# Mutating an antibody Fv against a DUF2188 domain-containing protein

Target, a DUF2188 domain-containing protein: MKEFSVVPNKDSSAWMVKVEDVSPVHSYNNKMEAIEKAKELAKEDQPSKISLYDGNHELEEVITV

Starting Fv (heavy chain H: and light chain L:, each numbered sequentially; unprefixed residues are the target's): VH: DVQLQESGPGLVKPSQSLSLTCSVTGYSITSFYYWSWIRQFPGNKLEWMGYISYSGSTYFNPSLKSRFSITRDTSKNQFFLKLNSVTTEDTATYYCTRSTKFFRFFSFWGQGTSVTVSS VL: DIQLTQTTSSLSASLGDRVTISCRASQDIDDDLNWYQQKPDGTVKLLIYYADRLRSGVPSRFTASGSGRDYSLAISNLEQEDIATYFCQQSESYPLTFGGGTKLEIK

A model of the two together, with the target as the first chain:
């Protein structure tokens, strides 16, 4: 199962889309843009998971695609 | 509410194996997180022992060499430590806890279980 | 392995005081430093993560700072409940390691 992550930087000013723990694929200032990109990538690479983090660096949600 | 609870024998003889259980409620150990064992020696020194991830991958502190392993029973939502060939130097309080993959701080801890290795 | 040194193993202070606890890493750990409180009954609680980020629900009289190798935790307006041992922990690299702890007593 392919794993995607939406992960904030330290001060939550940027949000990265990561694939299988490798370096960030994409970086966004807006969390919703990062989420939409992660969903787009996950749709093309099913079955997959998207793990979403919040601004306090805690896991918020895991979405299965 | 997520809760972690350690259990197991409080006394183990030298050269035997120590086995402990961490029972997790309020969250499935296969959903996410890295599930760790940490021990605290007399004198307060803390040692991170290793993890088992939500996917079943493991990584162990090299200081424990090949004596240490972590396994799980996903149907019971439990993970276990096993430490072989114990000595009195393994006397400690054992904690189970968890972190995320990317942010390796430990937000939830069990209450700890005391283990004495003695003849 | 990254060694963390808390040079003060115990300290005594009065209610209402401000104290500072130090932690020095054996190498630059790029703010990957966390602080824990361990109460006398053995319960452990995360206070600070990422060098200076206060965990939700932790009183604002706990603050932290530092960078590179040198980090500190400060506690203002000490209360009886602050009697505990405080540990730093690095999350820069495996194996994860802890400082030796600083025991705080209220006199």
């Amino acid at each position: 199962m392919k794993e995607f992550s939406v992960v904030p930087n330290k001060d939550s000013s940027a949000w990265m889309v990561k694939v299988e723990d490798v370096s960030p694929v994409h970086s966004y200032n807006n969390k919703m843009e990062a989420i939409e990109k992660a969903k787009e990538l996950a749709k093309e690479d099913q079955p997959s998971k998207i793990s979403l983090y919040d601004g306090n660096h805690e896991l918020e949600e895991v979405i299965t695609v | 509410d997520v809760q972690l609870q350690e259990s197991g024998p409080g006394l183990v003889k030298p050269s035997q194996s120590l086995s402990l259980t961490c029972s997790v409620t309020g969250y499935s150990i296969t959903s996410f997180y890295y599930w760790s064992w940490i021990r605290q020696f007399p004198g307060n020194k803390l040692e991170w022992m290793g993890y088992i991830s939500y996917s079943g991958s493991t990584y162990f502190n090299p200081s424990l060499k090949s004596r240490f392993s972590i396994t799980r029973d996903t149907s019971k939502n439990q993970f276990f430590l096993k430490l072989n060939s114990v000595t009195t130097e393994d006397t400690a309080t054992y904690y189970c806890t968890r972190s995320t993959k990317f942010f390796r701080f430990f937000s939830f801890w069990g209450q700890g279980t005391s283990v004495t290795v003695s003849s | 392995d990254i060694q963390l040194t808390q040079t003060t193993s115990s300290l005594s202070a009065s209610l209402g005081d401000r104290v500072t606890i130090s932690c020095r890493a054996s190498q630059d750990i790029d703010d990957d430093l966390n602080w824990y409180q361990q109460k006398p009954d053995g319960t452990v609680k995360l206070l600070i993560y990422y060098a200076d980020r206060l965990r939700s629900g932790v009183p604002s009289r706990f603050t932290a700072s530092g960078s590179g190798r040198d980090y500190s935790l400060a506690i203002s307006n000490l209360e009886q409940e602050d009697i505990a041992t405080y540990f730093c922990q690095q999350s820069e690299s495996y194996p994860l390691t802890f400082g030796g702890g600083t025991k705080l007593e209220i006199k």

All structures and mutation effects described here were inferred by computation, not measured.

## H:F105V

H:F105, in CDR-H3, rested against target H57. With valine there, the Fv was predicted to bind less strongly than the starting design, which remained the reference. No reliable pose emerged. Valine may have been too short to replace the ring's contact with the histidine.

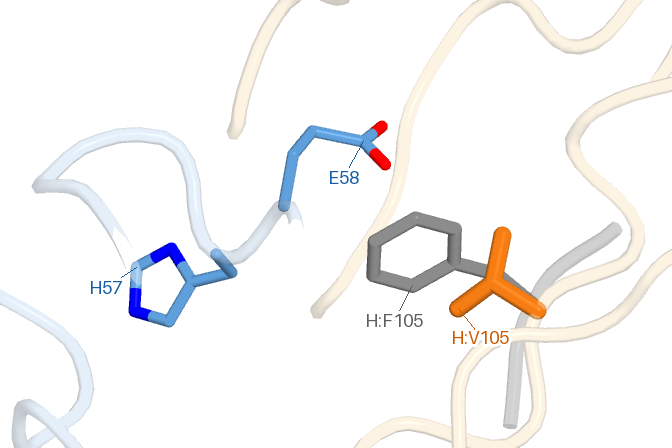
H:F105V laid onto the earlier pose near target H57 and E58, with the old side chain gray, the new one orange and target residues blue. In every panel, a dashed line is a polar contact in that particular model; the text goes by what most predictions agree on, which may be fewer bonds.

## H:F32G

H:F32, in CDR-H1, lay against target S51, L59 and V62. With glycine, the complex was predicted to form more readily, and this candidate became the reference. H:G32 only grazed L59, but H:Y33 gained hydrogen bonds to E58 and the L59 backbone, and H:Y54 met K49. H:S107 lost its hydrogen bond to E58. Removing the ring perhaps let the neighboring tyrosine settle into a better position.

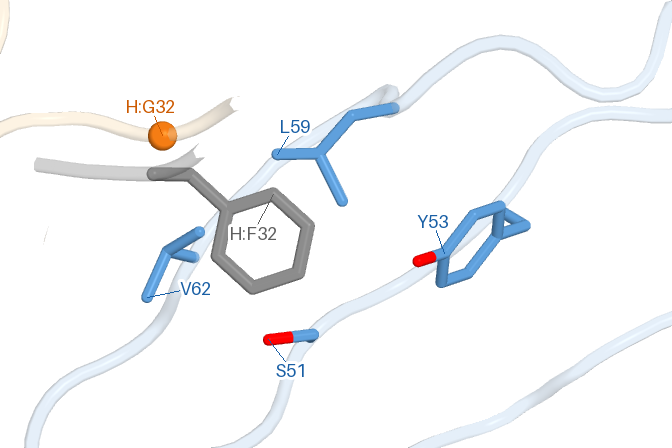
H:F32G with target S51, Y53, L59 and V62.

## H:F105N

In the new reference, H:F105 touched both H57 and E58. For H:F105N, predicted binding was much lower, and the mutation was dropped. The candidate had no dependable pose. A small polar amide was probably a poor substitute for a broad aromatic face.

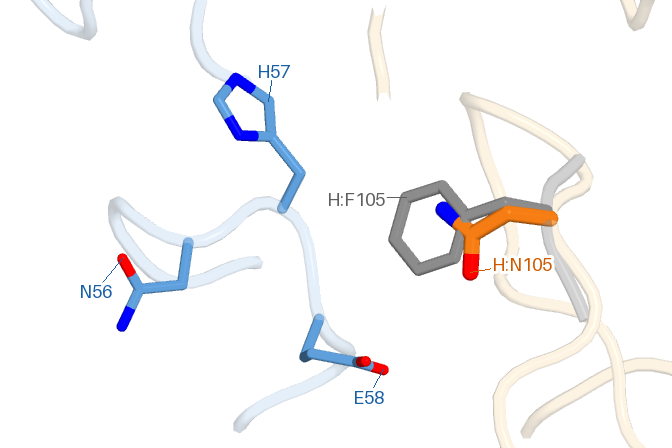
H:F105N laid onto the earlier pose near target N56, H57 and E58.

## H:F102D

H:F102, in CDR-H3, covered target S5, V7, K18, D21 and Y53. Given aspartate instead, the Fv was expected to bind far less strongly, so phenylalanine stayed. The pose was uncertain. The mutation likely removed extensive packing while putting a negative charge near V7 and the acidic D21.

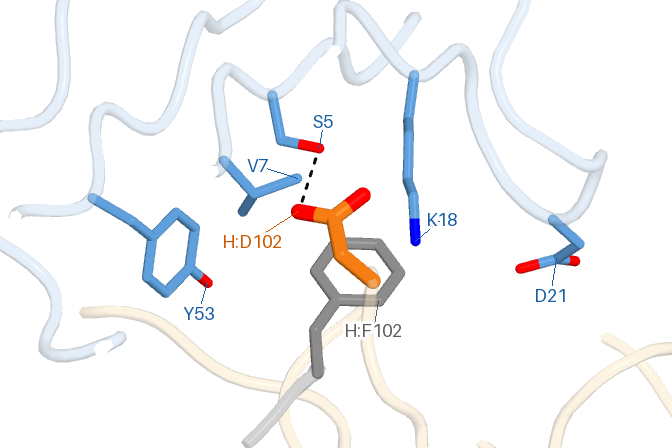
H:F102D with target S5, V7, K18, D21 and Y53.

## H:Y33R

H:Y33, in CDR-H1, hydrogen-bonded to E58 and the L59 backbone, and also leaned on L59. With arginine, the modelled complex formed much less readily, and the reference stood. No trustworthy pose was found. Arginine could in principle pair with E58, but the site seemed to need tyrosine's rigid ring and precisely placed hydroxyl.

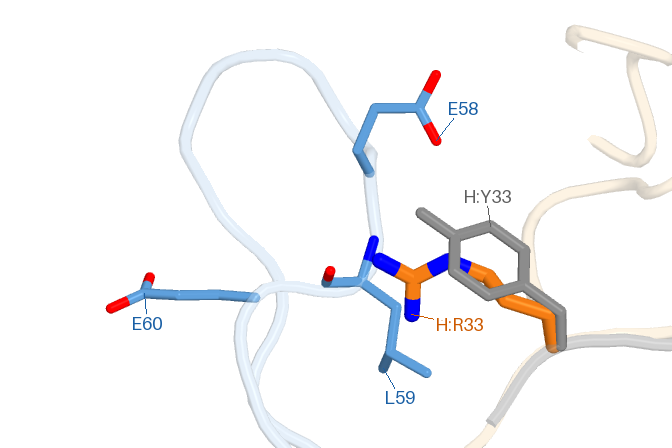
H:Y33R laid onto the earlier pose near target E58, L59 and E60.

## L:Y49H

The framework residue L:Y49 hydrogen-bonded to the N56 backbone and sat against N56 and H57. For L:Y49H, computed binding was much higher, making this the reference. Histidine kept those contacts and added a hydrogen bond to H57. L:R53 gained one to N56, while H:Y54 left K49. The smaller ring, whose nitrogens can donate or accept hydrogen bonds, probably suited this polar target loop better.

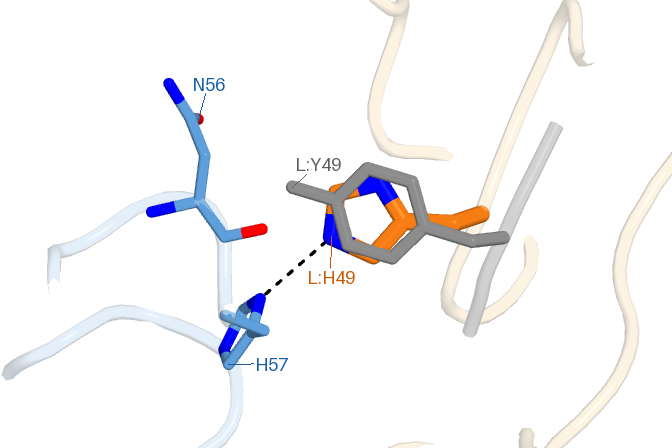
L:Y49H with target N56 and H57.

## H:F105I

H:F105 still lay against H57 and E58. Carrying isoleucine there, the Fv was predicted to bind far less strongly, and the candidate was set aside. H:I105 hardly reached H57, and H:Y33 lost its hydrogen bond to E58, although the H:K101 backbone gained one to Y53. As with valine, hydrophobicity was apparently not enough without the flat ring.

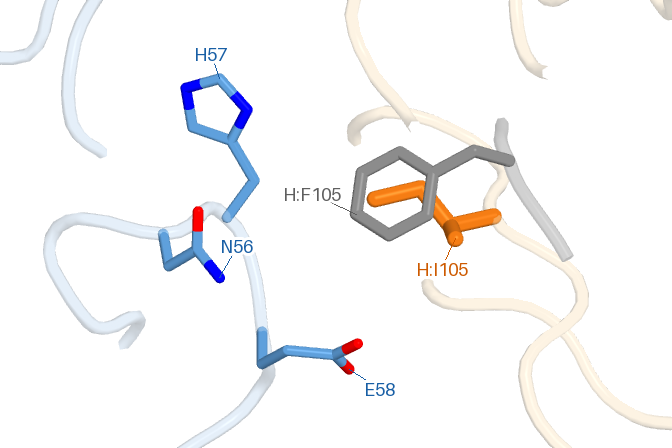
H:F105I with target N56, H57 and E58.

## H:S107T

H:S107, in CDR-H3, again hydrogen-bonded to E58 in the current reference. With threonine, the complex was expected to form about as readily, and serine was retained. H:T107 made the same bond, suggesting that the hydroxyl served equally well with an extra methyl beside it.

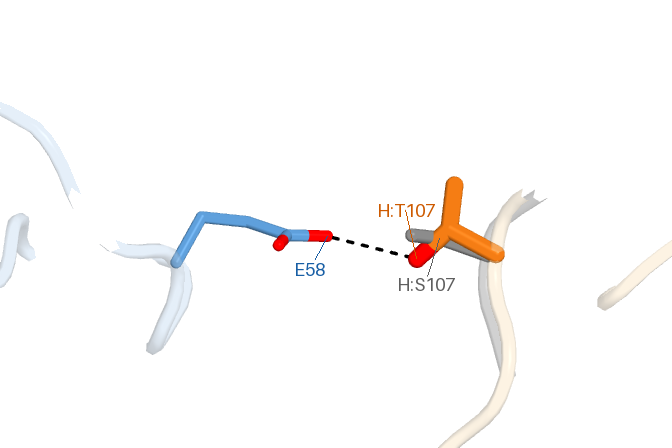
H:S107T with target E58.

## H:F105S

This candidate replaced the H:F105 ring, which contacted H57 and E58, with serine. Predicted binding was much lower, and the reference was unchanged. No convincing pose resulted. Serine presumably left the histidine uncovered, in line with the other non-aromatic replacements.

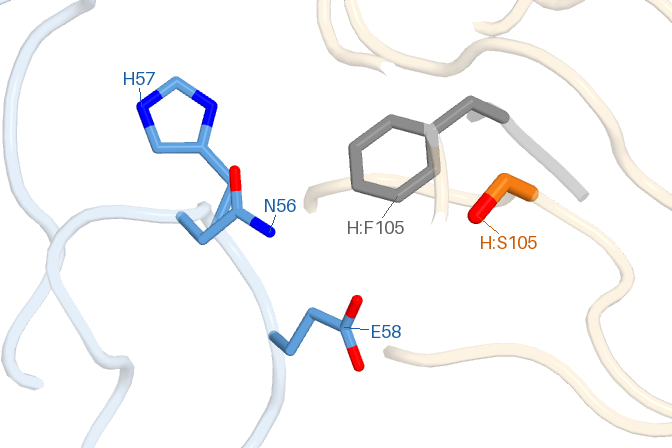
H:F105S with target N56, H57 and E58.

## H:S107W and L:Y50P

H:S107 hydrogen-bonded to E58. L:Y50, in CDR-L2, touched K10 and H57 and made a backbone hydrogen bond to K10. With both mutations, the Fv was predicted to bind less strongly, and neither was kept.

H:W107 merely brushed E58, and L:P50 touched only K10. H:F105 lost E58, and L:H49 lost its bond to the N56 backbone. K10 traded its salt bridge with L:D31 for bridges with L:D30 and L:D32, and bonded to the L:D30 backbone. A looser hold on the N56 to E58 loop may explain the decline, but neither mutation could be blamed individually.

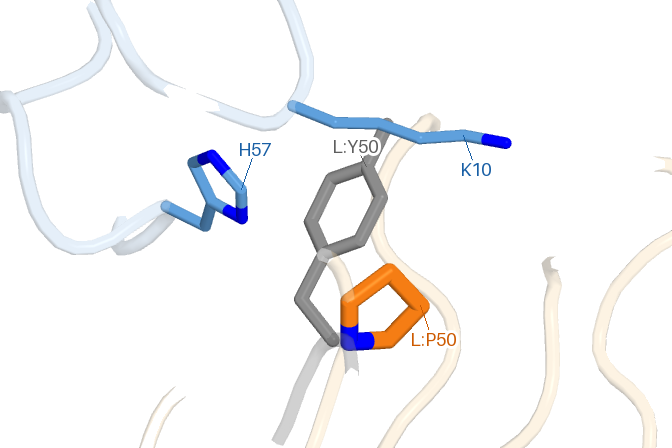
L:Y50P with target K10 and H57.

## L:Y50L

Here L:Y50, which contacted K10 and H57, was mutated alone. With leucine, the modelled complex formed about as readily, so the reference stayed. L:L50 touched both residues but lacked the backbone bond to K10. That lysine exchanged its salt bridges with L:D31 and L:D52 for a bridge and a backbone bond with L:D30. L:R53 lost its bond to N56, and H:F102 regained contact with D21. A bulky nonpolar side chain seemed sufficient here.

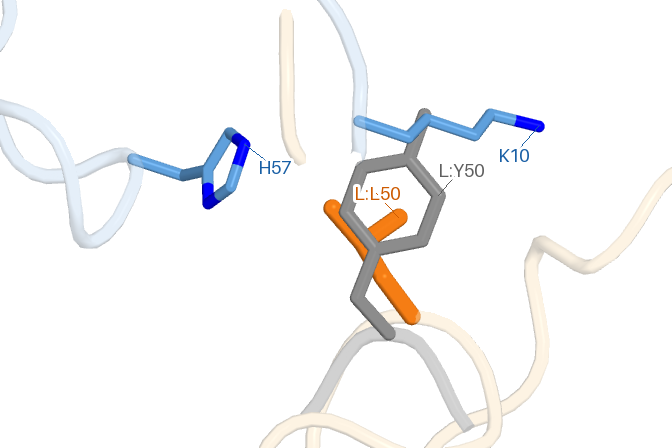
L:Y50L with target K10 and H57.

## L:D52E

L:D52, in CDR-L2, formed a salt bridge with K10. For L:D52E, predicted binding was lower, and aspartate was kept. Glutamate made no lasting target contact, and the L:Y50 backbone bond to K10 disappeared. The charge was unchanged, so the longer side chain probably misplaced the carboxylate.

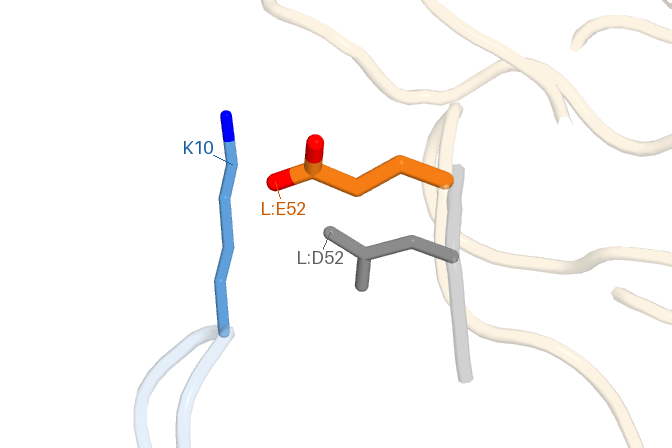
L:D52E with target K10.

## H:F102D on the L:Y49H background

In this reference, H:F102 covered S5, V7, K18 and Y53. With aspartate, the Fv was again expected to bind far less strongly, and the mutation was discarded. The pose was unresolved. The improved light chain evidently could not compensate for losing this ring.

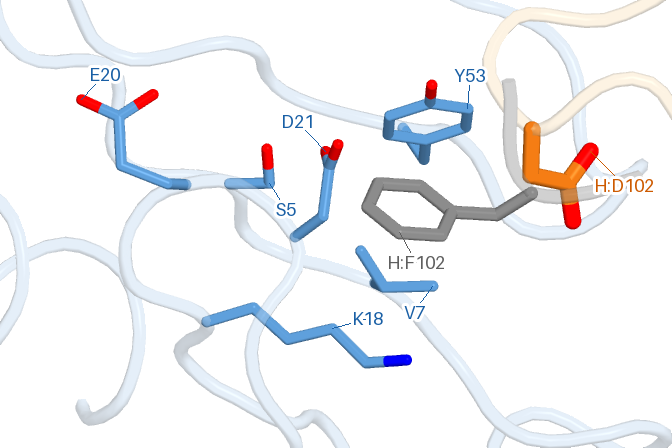
H:F102D laid onto the earlier pose near target S5, V7, K18, E20, D21 and Y53.

## L:Y50F and L:R53K

L:Y50 touched K10 and H57, with a backbone bond to K10. L:R53, also in CDR-L2, hydrogen-bonded to N56 and the backbones of K10 and G55. With both mutations, the complex was predicted to form more readily, and the candidate became the reference. L:F50 preserved the tyrosine's contacts, while L:K53 gave up arginine's hydrogen bonds and simply lay against K10. These contacts did not explain the gain, and neither mutation was tested alone.

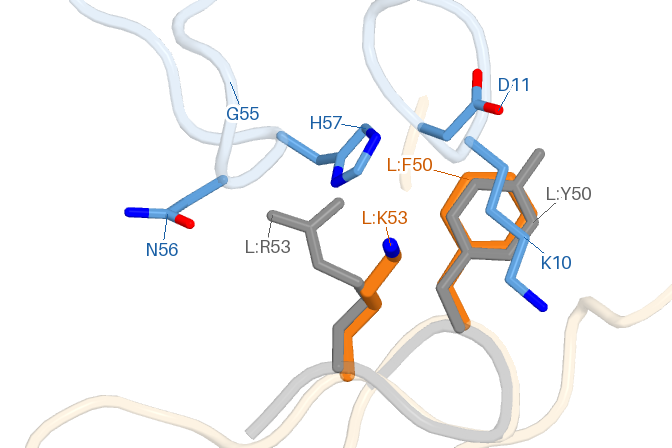
L:Y50F and L:R53K with target K10, D11, G55, N56 and H57.

## L:R55G

L:R55, in CDR-L2, formed a salt bridge with E58 and a hydrogen bond to the N56 backbone. For L:R55G, computed binding held about steady, and arginine remained. Glycine had no persistent target contact. The lost interactions may have added little because other binder residues already engaged N56 and E58.

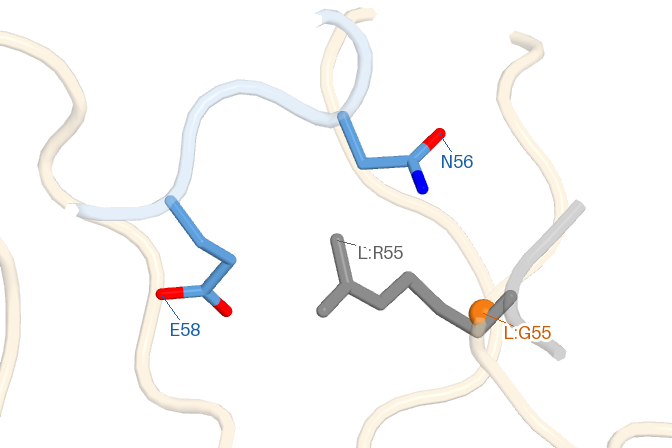
L:R55G with target N56 and E58.

## The final design and what the target favors

The best design carried H:F32G, L:Y49H, L:Y50F and L:R53K. It had a confidently modelled interface and was predicted to bind far more strongly than the starting Fv.

Final sequence: VH: DVQLQESGPGLVKPSQSLSLTCSVTGYSITSGYYWSWIRQFPGNKLEWMGYISYSGSTYFNPSLKSRFSITRDTSKNQFFLKLNSVTTEDTATYYCTRSTKFFRFFSFWGQGTSVTVSS VL: DIQLTQTTSSLSASLGDRVTISCRASQDIDDDLNWYQQKPDGTVKLLIHFADKLRSGVPSRFTASGSGRDYSLAISNLEQEDIATYFCQQSESYPLTFGGGTKLEIK

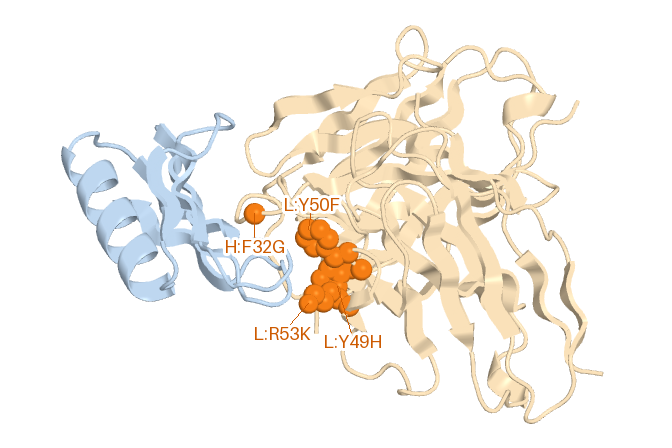
The whole final complex, with the target pale blue, the binder pale orange and side chains that differ from the start as orange spheres.

The predictions favored an aromatic core: H:F102 over the strand residues S5, V7, K18 and Y53, H:F105 against H57 and E58, and H:Y33 along E58 and L59. H:F103 also covered V7, P8, Y53 and H57, and H:K101 paired with E3 and D21, though neither was varied.

Around that core, they favored glycine over phenylalanine at H:32, histidine at L:49 facing N56 and H57, and a short acidic side chain at L:52 for K10. L:F50 and L:K53 helped as a pair. There was latitude for leucine in place of tyrosine at L:50, threonine at H:107 and glycine at L:55.

The changes to avoid, by these predictions, were aliphatic or small polar residues at H:105, aspartate at H:102, arginine at H:33, glutamate at L:52, and H:W107 combined with L:P50.